# Antibody Fv substitutions against a Streptomyces HicA family toxin

The target is a type II toxin-antitoxin system HicA family toxin from Streptomyces.

Target sequence: MVGRELKPSEHPKKDVRHVLEKWASQGWVVRKEGHWGKLYCPCEGLCTAIPIAGSPQNEGAHARKVDRLASRCPLPPDAPNRSLTGRARD

Starting Fv, numbered sequentially along each chain: VH: EVQLVESGGGLVQPGGSLRLSCATSGFTLNDAHMSWVRQPPGKALEWLGFILAKLAGSTTEYSASVKGRFSISRDNSQSILYLQMNTLRAEDSATYYCARAKNLRMDYRYWGQGTSVTVSS VL: DIVMTQSPSSLAVSAGEKVTMSCKSSQSLGYGKYAPNYLAWYQQKPGQSPKLLIYWASTRESGVPDRFTGSGSGTDFTLTINGVQAEDLAVYYCKQSFESPTFGGGTKLELK

A model of the two together, with the target as the first chain:
Amino acid sequence: MVGRELKPSEHPKKDVRHVLEKWASQGWVVRKEGHWGKLYCPCEGLCTAIPIAGSPQNEGAHARKVDRLASRCPLPPDAPNRSLTGRARD
Amino acid sequence: EVQLVESGGGLVQPGGSLRLSCATSGFTLNDAHMSWVRQPPGKALEWLGFILAKLAGSTTEYSASVKGRFSISRDNSQSILYLQMNTLRAEDSATYYCARAKNLRMDYRYWGQGTSVTVSS
Amino acid sequence: DIVMTQSPSSLAVSAGEKVTMSCKSSQSLGYGKYAPNYLAWYQQKPGQSPKLLIYWASTRESGVPDRFTGSGSGTDFTLTINGVQAEDLAVYYCKQSFESPTFGGGTKLELK
Repeated sequence: MVGRELKPSEHPKKDVRHVLEKWASQGWVVRKEGHWGKLYCPCEGLCTAIPIAGSPQNEGAHARKVDRLASRCPLPPDAPNRSLTGRARD
Repeated sequence: EVQLVESGGGLVQPGGSLRLSCATSGFTLNDAHMSWVRQPPGKALEWLGFILAKLAGSTTEYSASVKGRFSISRDNSQSILYLQMNTLRAEDSATYYCARAKNLRMDYRYWGQGTSVTVSS
Repeated sequence: DIVMTQSPSSLAVSAGEKVTMSCKSSQSLGYGKYAPNYLAWYQQKPGQSPKLLIYWASTRESGVPDRFTGSGSGTDFTLTINGVQAEDLAVYYCKQSFESPTFGGGTKLELK
């Protein structure tokens, strides 16, 4: 409803908090939306927004899905950890 | 080329209302995170609020100093961002800037030239 | 709101000198050890609109000369100009965006 920023620590599920902290460290932003929130990429052109469940049936599976979807985002050239999280992982 | 041009400033009495416009070009307004920032003469910059891109829900947020009195909207078809200012006070006298952020952390790469608002009886 | 305190309020230096200025926040501007610190520096020359210099504490905006360097983390941040030039006459503002943005009071740079 209200689109305020959410901190990763506000999520009730440990596995989800961990994945949100990972992507927040890459400049991603969580905002309140829908059931709980959405994770937005730091890209200037808005390329990736991932819905985050507040009470997922399987928090580990949800966290892995969030991580997988976020990993597909082409990071902007100025991302602070681009060399560690870039598209070419092997 | 990205351009932002504010207009609509002027003299207004306390308690009055004023609508500022920010004419934009060189980008699709619905795709941008836009803010209004003001600067009283000789003083620091003050963020007033933002409207996020449509893909981020067009979410608005306001500073405590203006919440409830000011509102931000946009008309994408005309490429105009608006600031509606109601219940104006002397401390609202400032140069008002529109700015486009490069990211959701409100890092403002593009700024307009500003428009002056004076609230005085 | 996060309060941003800049010091000094003004300083005067000769061209070619190294300048440092401080920005302190009332709380940490990062989510954790490796997260970006959401601190930006803006330059405002007389009669002009602000110009973004540095964001995420230390990332230079495109087109900004490398004599401008941002550093610091947590609550303590520094803008350094290594070899001040005449065109650097301006007021410099820091801004946090860890939450609803707030600006510091500015540091006015004057040349002797």

All structures, and all verdicts on whether binding rises, falls or holds, are computed rather than measured.

## Heavy-chain K102H and N103M

What happens when CDR-H3 takes K102H and N103M together?

Result: The candidate ranks far worse, and both substitutions are dropped. Heavy-chain K102 forms a salt bridge with target D78 in the starting design, while heavy-chain N103 only grazes target P42. A shorter, mostly neutral histidine probably cannot maintain that bridge, but the candidate has no reliable pose and either change could be responsible.

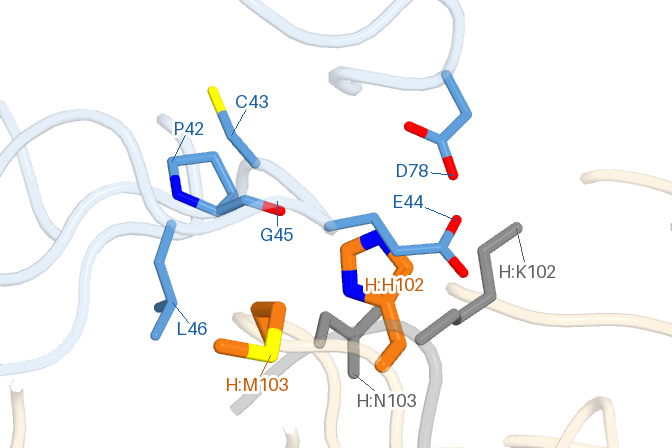
Heavy-chain K102H and N103M, laid onto the parent's pose near target P42, E44 and D78, with old side chains gray, new ones orange and target residues blue. In every panel, a dashed line is a polar contact in that particular model; the text counts only contacts that most of the models share.

## Heavy-chain R105L

How does leucine fare at position 105 of CDR-H3?

Result: The modelled interface deteriorates sharply, so arginine stays. Heavy-chain R105 makes a salt bridge with target E5, which a hydrocarbon side chain cannot do. Losing that pairing may be why the candidate cannot be placed with confidence.

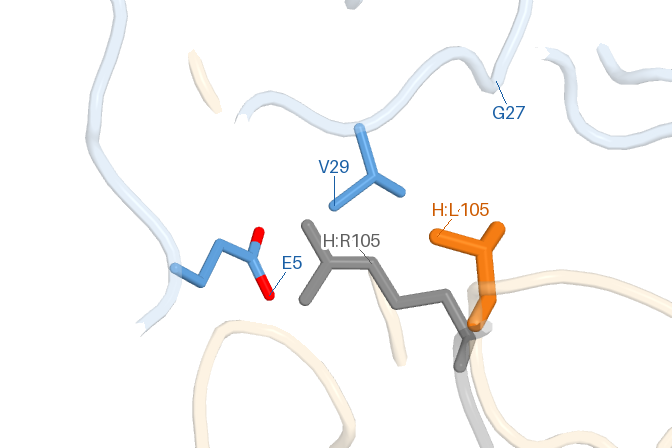
Heavy-chain R105L beside target E5, G27 and V29.

## Heavy-chain F50Q and T59S

What do F50Q and T59S do in CDR-H2?

Result: This pair ranks worse and is set aside. In the parent sequence, heavy-chain F50 rests against target R31 and heavy-chain T59 against target G3. Giving up an aromatic ring and a methyl group plausibly thins the packing, though the new pose is too uncertain to tell.

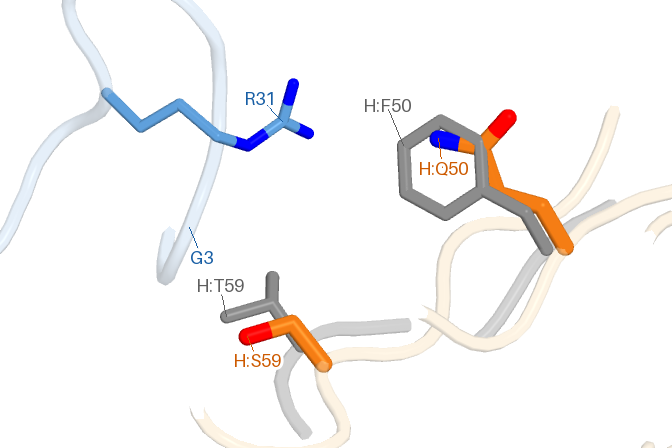
Heavy-chain F50Q and T59S with target G3 and R31.

## Heavy-chain R105V

What is the effect of valine at heavy-chain position 105?

Result: It ranks far worse and is discarded, again without a trustworthy pose. Valine is short and uncharged, so it cannot reproduce the salt bridge to target E5. Similar losses with two hydrophobic residues suggest that this site needs more than a nonpolar surface.

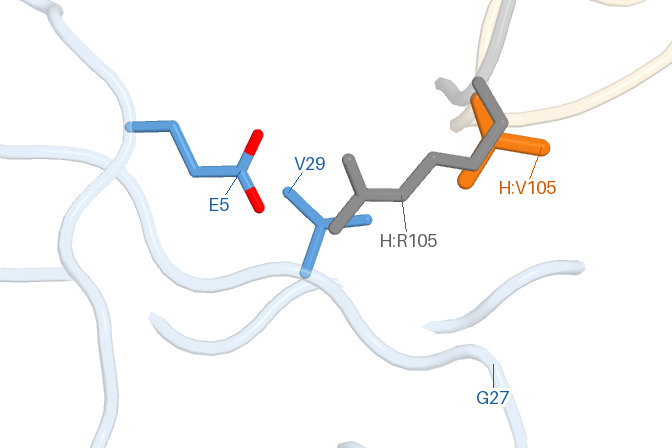
Heavy-chain R105V, laid onto the parent's pose near target E5, G27 and V29.

## Heavy-chain D31I and L52V

How does D31I in CDR-H1 combine with L52V in CDR-H2?

Result: The ranking is about the same, and the parent sequence stands. Heavy-chain position 31 goes from no stable contact to brushing target G45. The shorter heavy-chain V52 hardly reaches target R31, which leucine lies against, and heavy-chain E61 loses its salt bridge to that arginine. The contacts do not explain why these losses cost so little.

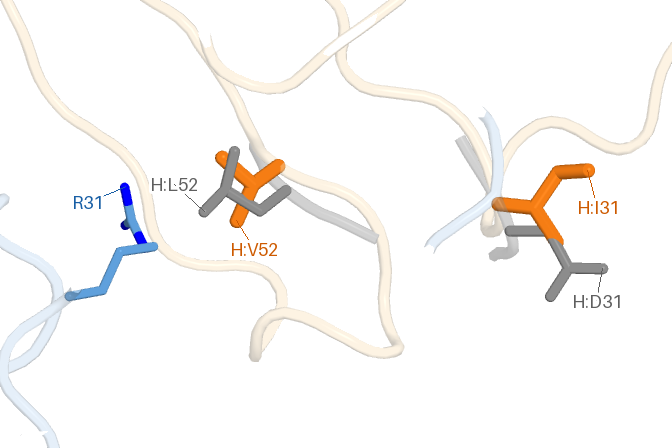
Heavy-chain L52V and D31I, with target R31.

## Heavy-chain L52F and light-chain Y31A

What follows from enlarging a CDR-H2 residue while trimming one in CDR-L1?

Result: The modelled interface deteriorates, and neither substitution is kept. Light-chain Y31 hydrogen-bonds to target E5 and lies against target K7, P8 and A24, a span alanine is too small to cover. Heavy-chain F52 might also crowd target R31, but the pose is unreliable and the two effects cannot be separated.

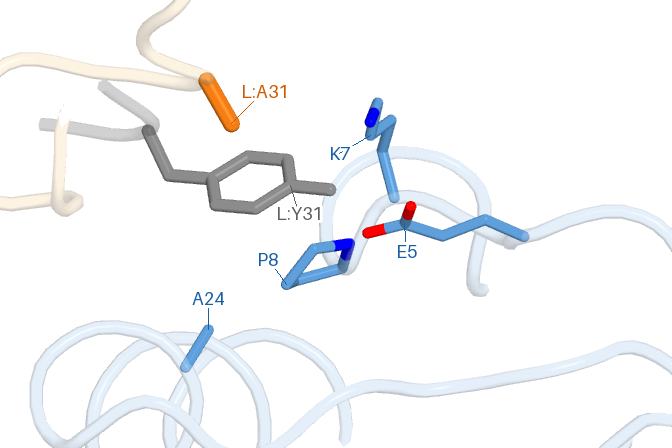
Light-chain Y31A with target E5, K7, P8 and A24.

## Light-chain Y38V

What does exchanging this CDR-L1 tyrosine for valine do?

Result: The candidate ranks better and becomes the parent sequence. Light-chain Y38 hydrogen-bonds to the backbone of target A24, whereas valine makes no lasting contact.

Elsewhere, heavy-chain T59 gains a hydrogen bond to the backbone of target V2, and the backbone of light-chain Y34 gains one to target N81. Light-chain A35 leaves target S25, light-chain W56 leaves target D78 and A79, and heavy-chain R105 nears the like charge of target K7. Removing the tyrosine may let the Fv settle into a better overall fit.

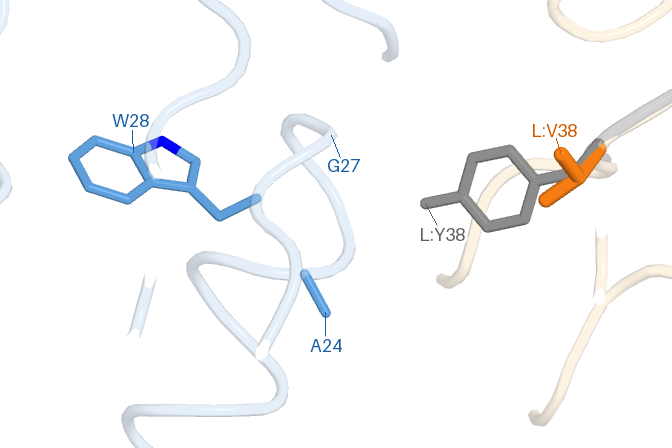
Light-chain Y38V near target A24, G27 and W28.

## Heavy-chain A56S, T59I and R105Q

How do A56S and T59I in CDR-H2 fare alongside R105Q in CDR-H3?

Result: The trio ranks far worse and goes no further. In the parent sequence, heavy-chain A56 touches target Y40, heavy-chain T59 bonds to the backbone of target V2, and heavy-chain R105 pairs with target E5. Isoleucine lacks a hydroxyl and glutamine lacks a charge. The lost charge fits the earlier results at position 105, but no single cause is isolated and the pose is uncertain.

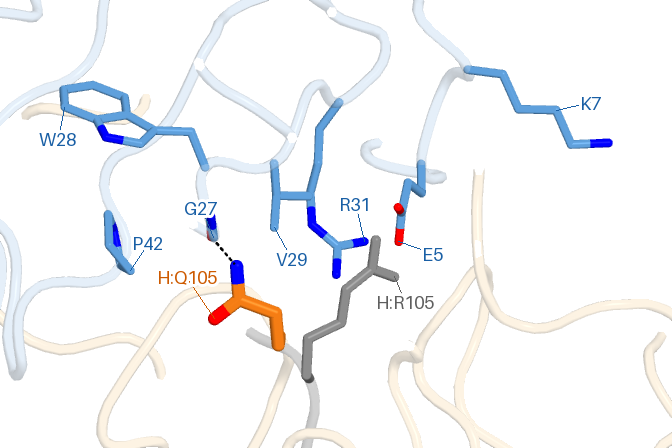
Heavy-chain R105Q among target residues including E5, K7 and V29.

## Heavy-chain L104V with light-chain Y34F and T59F

What comes of changing CDR-H3, CDR-L1 and CDR-L2 at once?

Result: There is a large deterioration in the modelled interface, with no dependable pose, and all three are dropped. Heavy-chain L104 nestles among target V29, Y40 and L46, a hydrophobic patch that valine may be too short to fill. Light-chain Y34 bonds to target N81 through its backbone, which phenylalanine could also do, and light-chain T59 only skims target D78. The shortened leucine is thus a plausible but unproven cause.

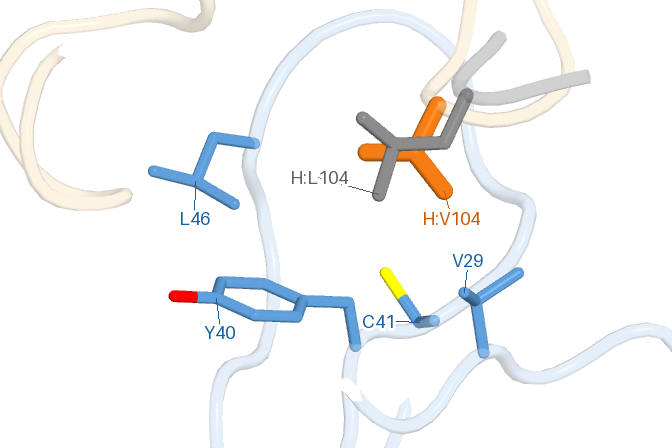
Heavy-chain L104V with target V29, Y40 and L46.

## Heavy-chain L55K

How does lysine compare with leucine at position 55 of CDR-H2?

Result: The modelled interface improves, and L55K is carried forward. Leucine makes only glancing contact with target Y40, G45 and L46. Lysine hydrogen-bonds to the backbone of target G45 and lies along target L46, although heavy-chain T59 loses its packing against target V2. A long hydrocarbon stem ending in a hydrogen-bond donor seems to suit this loop, which offers both a nonpolar side chain and a backbone carbonyl.

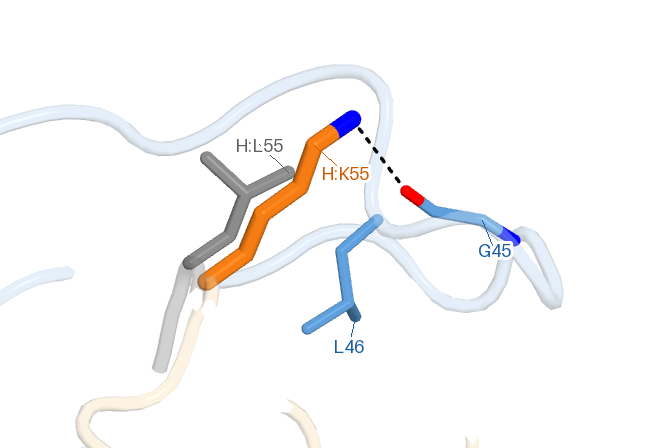
Heavy-chain L55K beside target G45 and L46.

## Heavy-chain R105H and light-chain P36H

What happens with a new histidine in both CDR-H3 and CDR-L1?

Result: The candidate ranks worse, leaving the parent sequence unchanged. Heavy-chain H105 keeps contact with target V29 and hydrogen-bonds to the backbone of target G27, but the salt bridge to target E5 is gone. Light-chain H36 retains proline's contact with target S25 and loses the one with target P80. Together, these losses appear to outweigh the new bond.

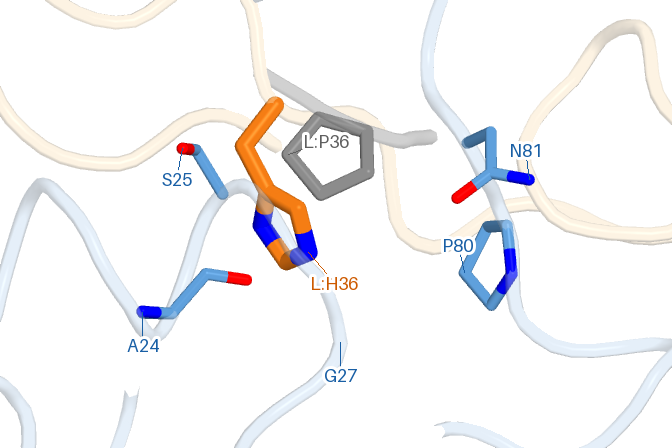
Light-chain P36H near target S25, G27 and P80.

## Heavy-chain F50M and light-chain Y34H

What is the effect of replacing these aromatic residues in CDR-H2 and CDR-L1?

Result: The modelled interface is essentially unchanged, and the pair is not adopted. Heavy-chain F50 by now only brushes target R31, as does methionine. Light-chain Y34 sits loosely by target S25 and N81, and histidine makes a hydrogen bond to the latter through its own backbone. Neither original side chain seems essential here.

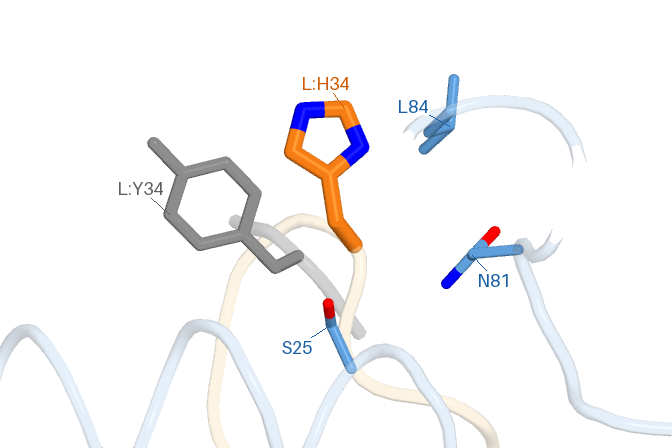
Light-chain Y34H with target S25, N81 and L84.

## Heavy-chain R105K and light-chain A35S

How does lysine in CDR-H3 fare together with serine in CDR-L1?

Result: This candidate ranks better, and both substitutions join the parent sequence. Heavy-chain K105 preserves the salt bridge to target E5 and the contact with target V29, without arginine's close approach to target K7. Light-chain S35 grazes target N81 where alanine had no stable contact, while light-chain F98 loses a backbone hydrogen bond to target K7. Keeping the charge pair with less repulsion may help, though serine could share the credit.

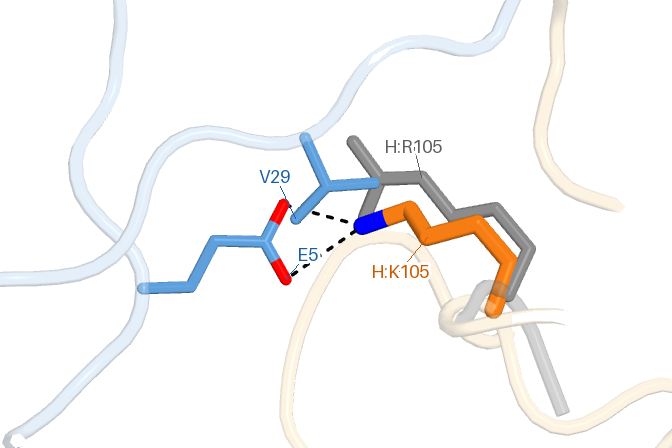
Heavy-chain R105K with target E5 and V29.

## Heavy-chain Y108F with light-chain N37G and P101I

What do these changes in CDR-H3, CDR-L1 and CDR-L3 bring?

Result: The modelled interface deteriorates, and none is retained. These positions make no steady target contact before or after, so the effect is presumably indirect, perhaps through loop shape. Heavy-chain A56 parts from target Y40, light-chain Y31 from target K7, and light-chain P36 from target S25. New contacts of light-chain Y34 with target E21 and K22, and light-chain W56 with target S25, apparently do not compensate.

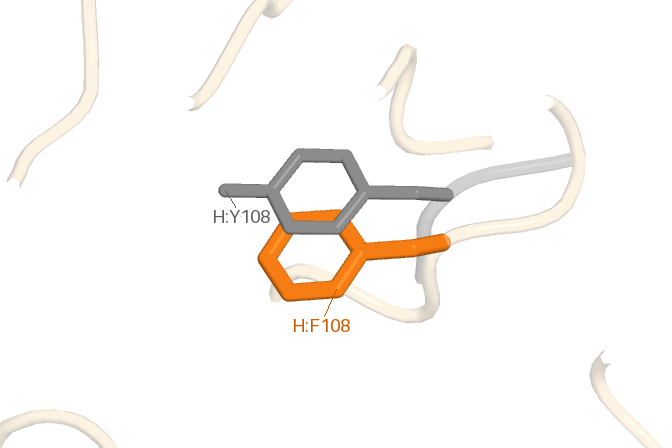
Heavy-chain Y108F, with no target residue close enough to draw.

## Light-chain P36V and N37G

What happens when these CDR-L1 neighbours change together?

Result: The candidate ranks about level with the parent sequence, which stays. Light-chain V36 touches target S25 but gives up proline's contact with target P80, and position 37 stays off the target. Other gains and losses seem to cancel: light-chain Y31, for example, trades target K7 for S25, while light-chain Y34 gains target E21 and loses its bond to N81.

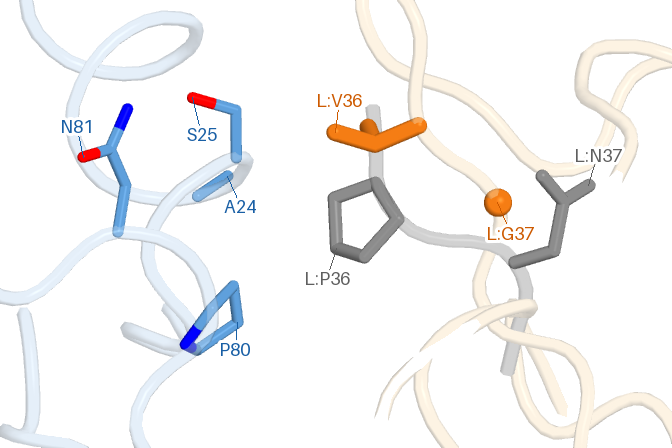
Light-chain P36V and N37G near target A24, S25, P80 and N81.

## Heavy-chain A53G with light-chain P36V and V38F

How does P36V fare with V38F in CDR-L1 and A53G in CDR-H2?

Result: The modelled interface improves, and all three are carried forward. Light-chain V36 makes a backbone-to-backbone hydrogen bond with target S25 and contacts target Q26; unlike proline, valine has a backbone NH to donate. Light-chain F38 reaches target G27, whose lack of a side chain leaves room for a ring. Light-chain S35 gains target S25 and light-chain W56 gains target P42, while light-chain Y34 loses its bond to target N81.

Heavy-chain position 53 stays off the target. Since P36V brought no gain alongside N37G, the benefit may depend on the combination.

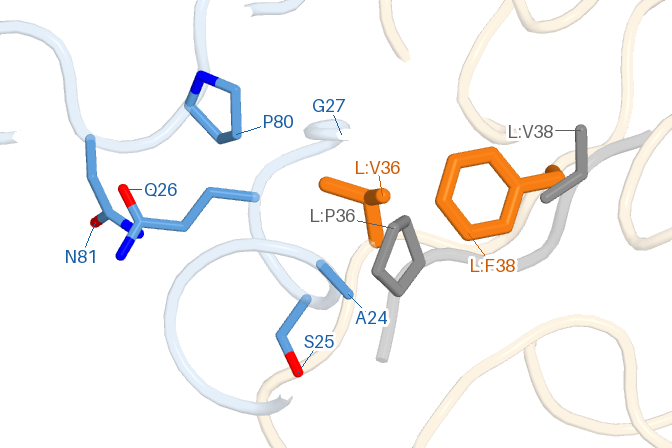
Light-chain P36V and V38F by target S25, Q26 and G27.

## Heavy-chain L104F

What does phenylalanine do at position 104 of CDR-H3?

Result: It ranks worse, so leucine remains. The ring keeps the contacts with target V29, Y40 and L46 and adds R31, while heavy-chain K102 gains contact with target E44. However, heavy-chain H33 loses target L46, and heavy-chain K55 loses its bond to target G45. The extra bulk seems to displace useful neighbouring contacts.

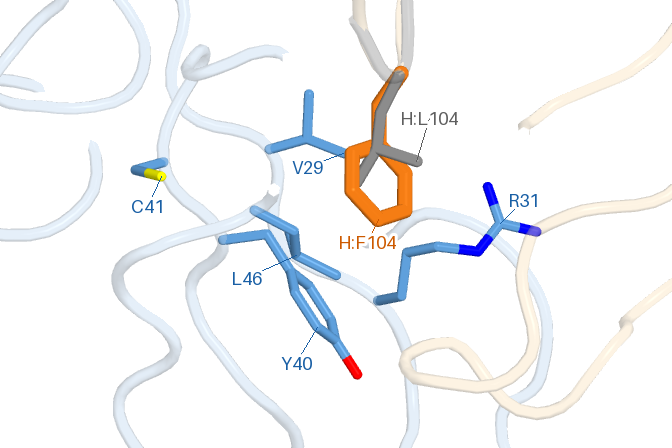
Heavy-chain L104F among target V29, R31, Y40 and L46.

## The final design and what this target wants

The best design carries heavy-chain A53G, L55K and R105K with light-chain A35S, P36V and Y38F. It ranks far better than the starting Fv, and its predicted interface is confident.

Final sequence: VH: EVQLVESGGGLVQPGGSLRLSCATSGFTLNDAHMSWVRQPPGKALEWLGFILGKKAGSTTEYSASVKGRFSISRDNSQSILYLQMNTLRAEDSATYYCARAKNLKMDYRYWGQGTSVTVSS VL: DIVMTQSPSSLAVSAGEKVTMSCKSSQSLGYGKYSVNFLAWYQQKPGQSPKLLIYWASTRESGVPDRFTGSGSGTDFTLTINGVQAEDLAVYYCKQSFESPTFGGGTKLELK

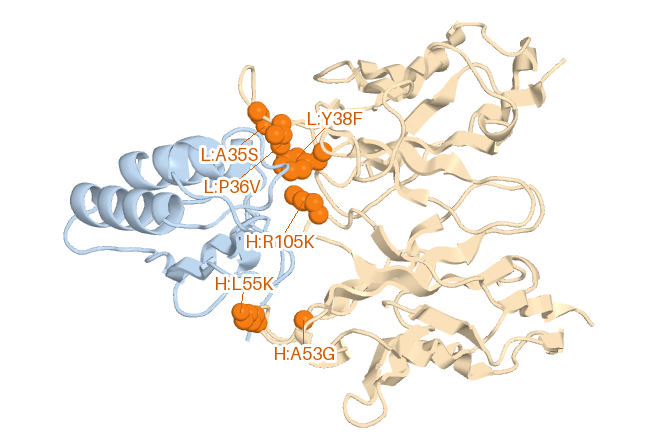
The final complex, with the target pale blue, the Fv pale orange and side chains that differ from the start as orange spheres.

The predictions favor a positive charge at heavy-chain 105 facing target E5, with lysine in the best design. They favor leucine at heavy-chain 104 against target V29, Y40 and L46, and lysine at heavy-chain 55 reaching the backbone of target G45. Salt bridges from heavy-chain R100 to target E44 and heavy-chain E61 to target R31 also feature, though the first is untested and the second was once lost at little cost.

On the light chain, the favored arrangement has Y31 across target K7, P8 and A24, V36 bonding to the backbone of target S25, and aromatic F38 and W56 against target G27.

The predictions argue against uncharged residues at heavy-chain 105, added bulk at heavy-chain 104 and the original tyrosine at light-chain 38. Shrinking heavy-chain L104 or light-chain Y31, or altering heavy-chain K102 and N103, also looks risky, although those changes were tried only in combinations.